# Reading mutations in an antibody against CHCHD7

The surface this antibody covers on human CHCHD7 (coiled-coil-helix-coiled-coil-helix domain-containing protein 7) is made mostly of helix faces and a short connecting loop, with aromatic and charged side chains lying close together. The binder is an Fv, a pair of heavy and light variable domains. Every structure and outcome here reflects how a prediction model sees the interface, and none comes from an experiment.

Target sequence: MPSVTQRLRDPDINPCLSESDASTRCLDENNYDRERCSTYFLRYKNCRRFWNSIVMQRRKNGVKPFMPTAAERDEILRAVGNMPY

Starting design: VH: EVQLVESGAEVKKPGSSVKVSCKASGGTFSSYAISWVRQAPGQGPEWMGMIIPWFGKAQYAQKFQGRVTITADDFAGTVYMELSSLRSEDTAMYYCARDDWSQFYYFDVWGKGTTVTVSS VL: QSVLTQPPSVSAAPGQKVTISCSGSSSNIGNNYVNWYQQLPGTAPKLLIYDNNKRPSGIPDRFSGSKSGTSATLGITGLQTGDEANYYCGTWDKSLYAGVVFGGGTKLTVL

Co-folded model of the target and the binder:
Amino acid sequence: MPSVTQRLRDPDINPCLSESDASTRCLDENNYDRERCSTYFLRYKNCRRFWNSIVMQRRKNGVKPFMPTAAERDEILRAVGNMPY
Amino acid sequence: EVQLVESGAEVKKPGSSVKVSCKASGGTFSSYAISWVRQAPGQGPEWMGMIIPWFGKAQYAQKFQGRVTITADDFAGTVYMELSSLRSEDTAMYYCARDDWSQFYYFDVWGKGTTVTVSS
Amino acid sequence: QSVLTQPPSVSAAPGQKVTISCSGSSSNIGNNYVNWYQQLPGTAPKLLIYDNNKRPSGIPDRFSGSKSGTSATLGITGLQTGDEANYYCGTWDKSLYAGVVFGGGTKLTVL
Repeated sequence: MPSVTQRLRDPDINPCLSESDASTRCLDENNYDRERCSTYFLRYKNCRRFWNSIVMQRRKNGVKPFMPTAAERDEILRAVGNMPY
Repeated sequence: EVQLVESGAEVKKPGSSVKVSCKASGGTFSSYAISWVRQAPGQGPEWMGMIIPWFGKAQYAQKFQGRVTITADDFAGTVYMELSSLRSEDTAMYYCARDDWSQFYYFDVWGKGTTVTVSS
Repeated sequence: QSVLTQPPSVSAAPGQKVTISCSGSSSNIGNNYVNWYQQLPGTAPKLLIYDNNKRPSGIPDRFSGSKSGTSATLGITGLQTGDEANYYCGTWDKSLYAGVVFGGGTKLTVL
């Protein structure tokens, strides 16, 4: 089994990898002052909200994997048209 | 409703290490930071550090830097705290507590706590 | 020695009012939100007040919080015997060694 750290870095498992990286970079650069990082946190939360809604749809419809792979997510984002986060 | 449950009480000898777990249930674990807070008998709480499990990012209080390690298994919904080089002064109740890491630091859910006793 | 200073004890009769103070510095209370926790005997702390003056769901309005300068105050009106507990203030400290800091606690006795 890959480690927890390797799984967090896997784009097929973590739909919000770049958003989490931006958030953690902001925390490191600002000595964990969360107030200075609120814009990055919002983008992460919107990313999570969007993909969680897709997971809910796929669970309802029996489509596996429930979390779309990175390639499937690219297709979904193209179909949506505007970046949802 | 989210609940946090720490692992069972431990009795340890000076110089050894202890590893305590904190299991979350009910809610999304990855939306929160998990802090470890200890409380020696008759004392106020003392923050030891935290982890944001989704990011795999931990921060430690300066007093505990080098002795404490906080890790997470997000798939198991579990956070661990390991405290090394134990001394009698480490005898305390140990709590895990959560906050919304995207907000100001306040702990809206606390575990029931677990006792670590360090004696010869 | 706690970073935040609270009186060690306060007492009052049922039905009366008390205030509990929490003193800090510009690196903590002065520039960050203050939270209050209630710890009933033999239990874990429970969030009572967050962001200086907000109550979580289920906390009655007889509990209130305020902040001025580098000090914060918890107010409790209509005291009940069930309010007998330890009360802690807590906040973020932005100093060189940033982290969460707490007061040493105030024991409330309802006589």

Binder residues carry H: for the heavy chain or L: for the light chain, while target residues have no prefix. Numbering runs sequentially along each chain. The parent is the best design so far, from which each mutant is made and against which it is judged.

1. What happens when H:D99Q swaps an acid in CDR-H3 for a neutral amide? The mutation is predicted to be harmful, and the parent stays. H:D99 forms a salt bridge with the target's R34, whereas the mutant cannot be placed reliably on the target. Glutamine can hydrogen-bond but cannot balance arginine's charge, which probably accounts for the loss.

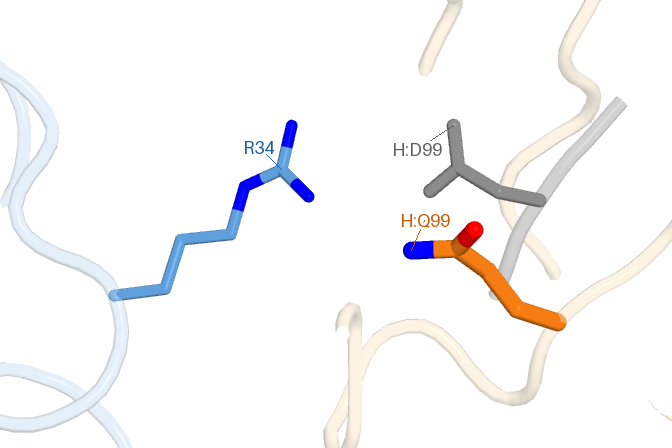
H:D99Q beside the target's R34, with the old side chain in gray, the new one in orange and the target residue in blue. In every panel, a dashed line is a polar contact in that particular model; the text goes by what most predictions agree on, which may be fewer bonds.

2. How does a positive charge fare further along that loop, in H:Q103K? It is predicted to be helpful, so this mutant becomes the parent. Glutamine and lysine both make a backbone hydrogen bond to R34, leaving the gain unexplained by the contacts.

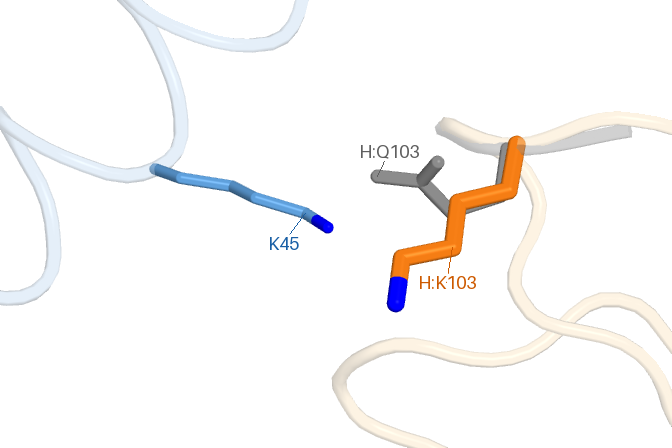
H:Q103K, shown with the target's K45.

3. What comes of pairing H:M50Q in CDR-H2 with H:S102W in CDR-H3? Together they are predicted to be harmless but no improvement, and neither is kept. H:M50 rests against Y32, while its replacement hydrogen-bonds to R34. The tryptophan lies against F41, L42 and K45, where serine touches F41 and hydrogen-bonds to K45. Nearby, H:W101 gains packing against R34, but both it and H:D100 lose backbone hydrogen bonds to that residue, and H:D100 loses a salt bridge to K45. The gains and losses may simply cancel.

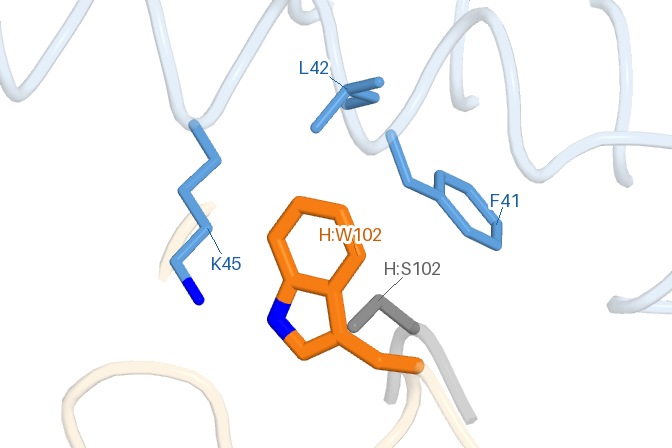
H:S102W with F41, L42 and K45 of the target.

4. Suppose H:Q59A shrinks a CDR-H2 side chain while H:D99W enlarges one in CDR-H3: what follows? This pair is predicted to be very harmful and is dropped. In the parent, H:Q59 leans on Y32 and H:D99 pairs with R34, but the mutant has no dependable docked structure. Losing the aspartate is a plausible cause, given mutant 1, although the two effects cannot be separated here.

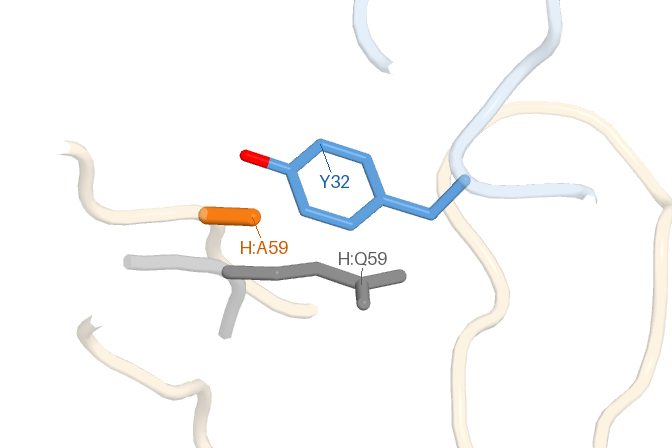
H:Q59A and the target's Y32.

5. What about two methionines, H:Q59M and H:Y105M? The prediction is that they are severely harmful, so the parent stands. In CDR-H3, H:Y105 lies against R34 and hydrogen-bonds to both R34 and the backbone of Y32, the residue H:Q59 touches. The mutant's placement is too uncertain to interpret. Methionine lacks tyrosine's ring and hydroxyl, which may matter, but either mutation could be responsible.

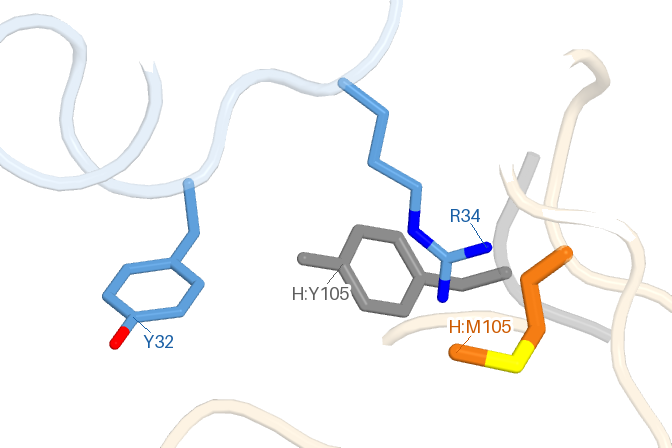
H:Y105M with the target's Y32 and R34.

6. Does it matter if H:K57T puts a short, neutral side chain into CDR-H2? Yes, the change is predicted to be harmful and is discarded. H:K57 forms a salt bridge with D28 and rests on Y32. With threonine, the antibody sits differently, and H:T57 hydrogen-bonds to N52. Lysine's reach and charge likely help hold the original orientation.

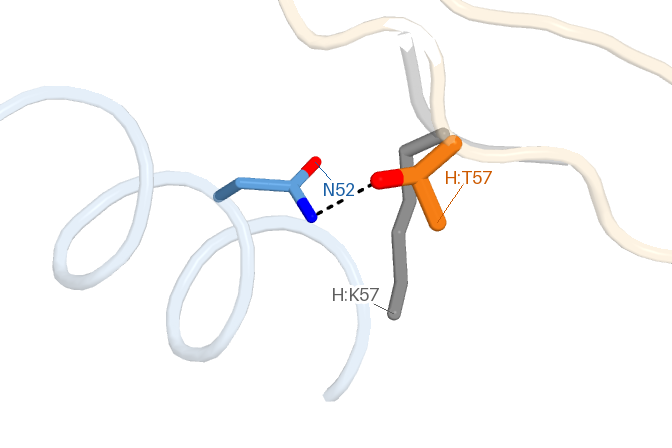
H:K57T near the target's N52, with the parent superimposed on the mutant's pose.

7. How do H:Q59K and the CDR-L3 mutation L:K94R perform together? They are predicted to be helpful, and both pass into the new parent. H:K59 keeps the contact with Y32. Where L:K94 only grazes D33 and E35 in the outgoing parent, L:R94 forms a salt bridge with D33, though it also approaches the positive R36. That bridge is a tempting explanation, but this mutant cannot assign the credit.

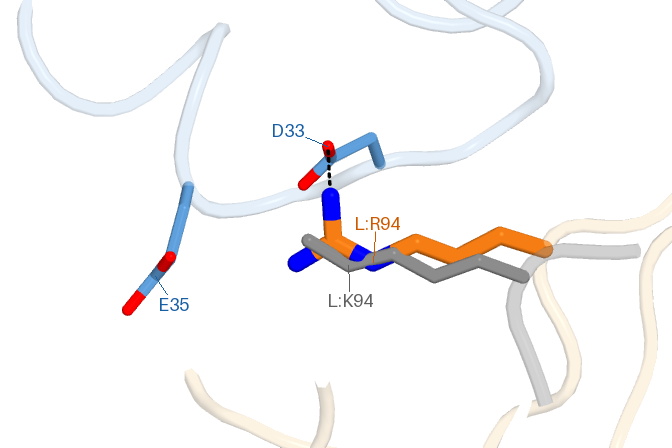
L:K94R with D33 and E35 of the target.

8. What if H:K59D reverses the charge just introduced? The reversal is predicted to be strongly harmful, and lysine remains. H:K59 lies against Y32, while the aspartate version yields no trustworthy arrangement. Aspartate is shorter than either glutamine or lysine, so it may miss the ring, and acidic target residues such as D28 and D33 might repel it.

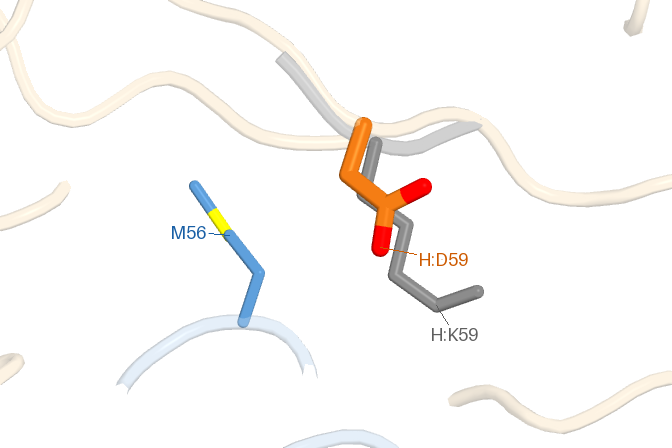
H:K59D and the target's M56, with the parent overlaid on the mutant's pose.

9. What does trimming arginine to alanine, L:R94A, do? It is predicted to be harmless, with no advantage to displace the parent. The D33 salt bridge disappears, as does the close approach to R36, and alanine merely brushes N31. Elsewhere, H:F55 gains contact with F41 and H:F104 loses contact with E35. The bridge therefore looks dispensable, which suggests that H:Q59K may have contributed more to mutant 7.

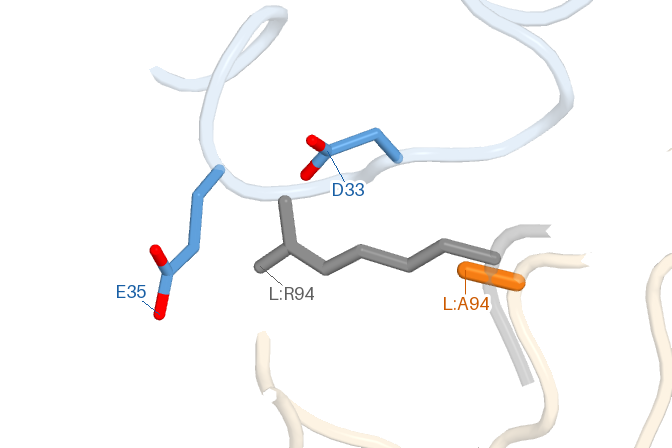
L:R94A alongside the target's D33 and E35.

10. Can glutamine stand in for tyrosine, as H:Y105Q? On this parent it is predicted to be harmful, so tyrosine stays. Glutamine still hydrogen-bonds to R34 but gives up the packing against it and the bond to Y32's backbone. Other contacts shift too: among them, H:M50 moves from Y32 to R34, H:A58 gains a backbone hydrogen bond to Y32, and H:W101 loses its own to R34. The rearrangement apparently falls short of compensating here.

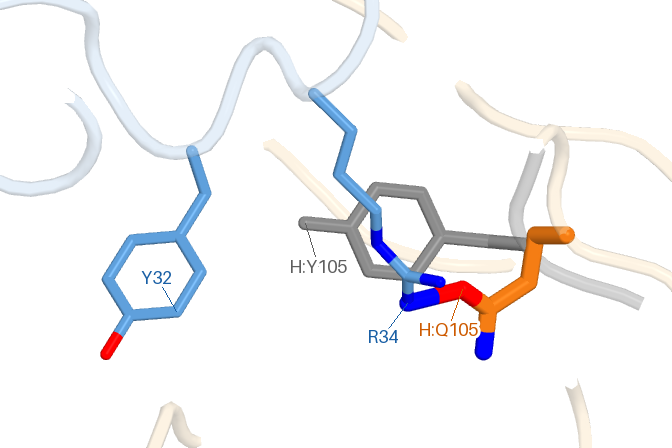
H:Y105Q with Y32 and R34 of the target.

11. What results when H:W54V replaces a large CDR-H2 ring with a small branched side chain? This mutation is predicted to be very helpful and is carried forward. In the parent, tryptophan rests against R48, whereas valine sits against Y44. A compact hydrophobic group may fit this helix face better and let the surrounding loop settle.

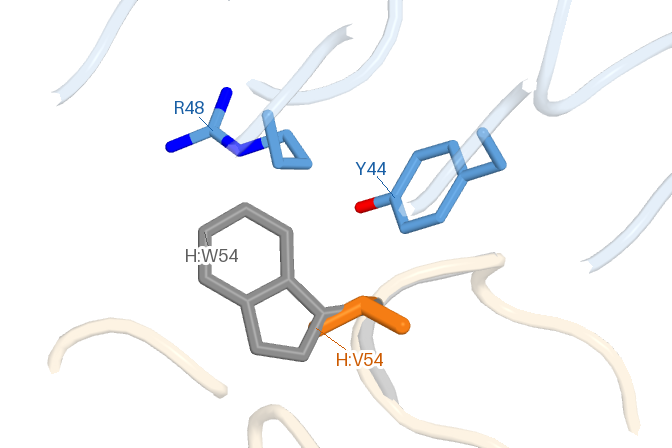
H:W54V with the target's Y44 and R48.

12. With valine in place, how does H:Y105Q fare? Now it is predicted to be harmless, though it offers no gain and is not kept. Glutamine loses tyrosine's hydrogen bonds and only skims R34. In the framework, H:F75 picks up M1 and H:D73 loses its salt bridge to R7. These contacts do not explain the tolerance, but the contrast with mutant 10 suggests that H:V54 makes the interface less reliant on tyrosine.

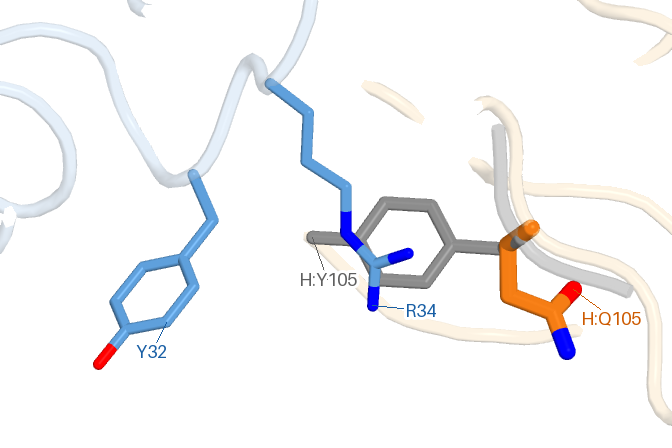
H:Y105Q, drawn with the target's Y32 and R34.

13. What is the effect of giving a CDR-H2 glycine a side chain, H:G56L? The mutant comes out about level, so the change is predicted to be harmless and the parent is retained. Glycine hardly reaches L8, while leucine contacts V4, T5 and L8. H:F75 also gains V4 and L8, and H:D100 bridges to K45, but the H:D73 bridge to R7 is lost. Extra contact need not mean a better design.

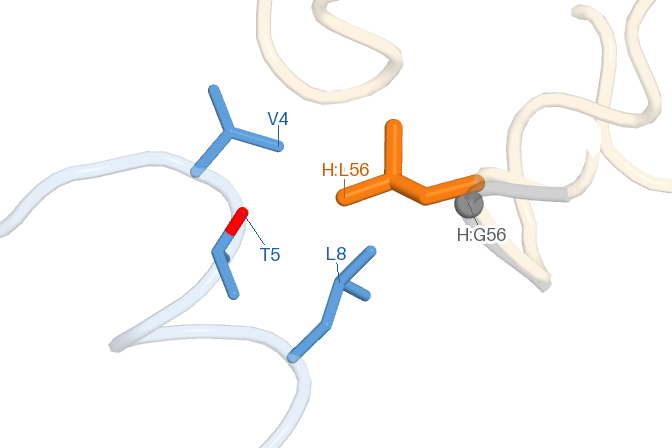
H:G56L with V4, T5 and L8 of the target.

14. Does an aromatic ring there, H:G56F, behave differently? No, it too is predicted to be harmless without helping, and glycine stays. Phenylalanine lies against V4 and L8, where glycine scarcely makes contact, and L:R94 gains a salt bridge to E35. This patch near the target's N-terminus seems to accept hydrophobic bulk without rewarding it.

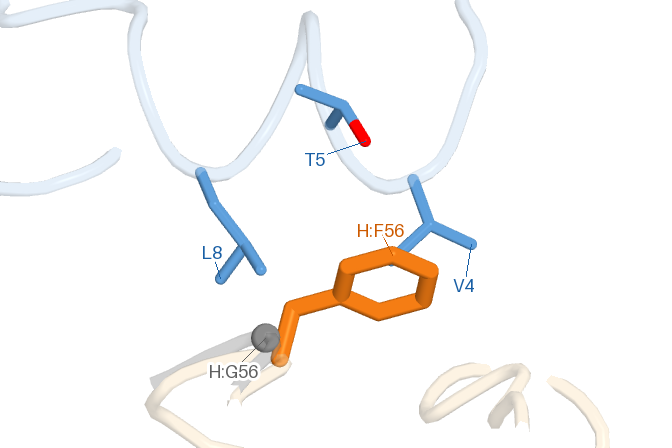
H:G56F with the target's V4, T5 and L8.

The best design overall is mutant 11, which carries H:W54V, H:Q59K, H:Q103K and L:K94R. It is predicted to be far better than the start, and its interface is modelled with confidence.

Final design: VH: EVQLVESGAEVKKPGSSVKVSCKASGGTFSSYAISWVRQAPGQGPEWMGMIIPVFGKAKYAQKFQGRVTITADDFAGTVYMELSSLRSEDTAMYYCARDDWSKFYYFDVWGKGTTVTVSS VL: QSVLTQPPSVSAAPGQKVTISCSGSSSNIGNNYVNWYQQLPGTAPKLLIYDNNKRPSGIPDRFSGSKSGTSATLGITGLQTGDEANYYCGTWDRSLYAGVVFGGGTKLTVL

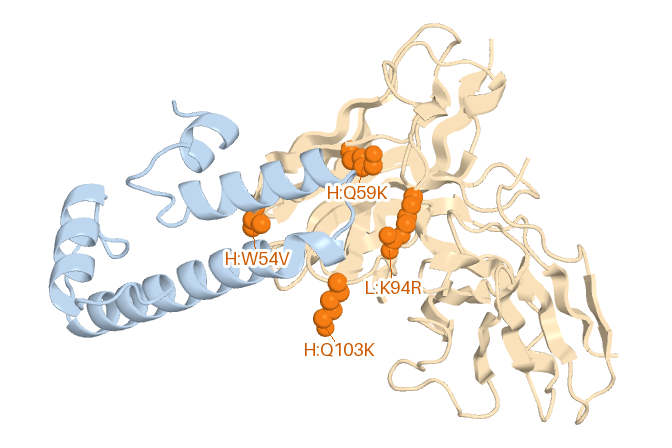
The whole final complex, with the target in pale blue, the binder in pale orange and the side chains that differ from the start as orange spheres.

Against CHCHD7, the predictions favor a binder centered on Y32 and R34, with an acid at H:99 to meet R34 and a long, positive side chain at H:57 to reach D28. They also favor compact, hydrophobic valine at H:54 against Y44, lysine at H:103, and probably lysine at H:59 against Y32. Tyrosine is the safer choice at H:105, although its value depends on the parent. The aromatic H:F55, H:W101 and L:W92 supply further modelled packing, but no mutant tests them.

The predictions disfavor removing the charge at H:57 or H:99 and placing an acid at H:59. They show little benefit from added bulk at H:56 and little need for a salt bridge from L:94.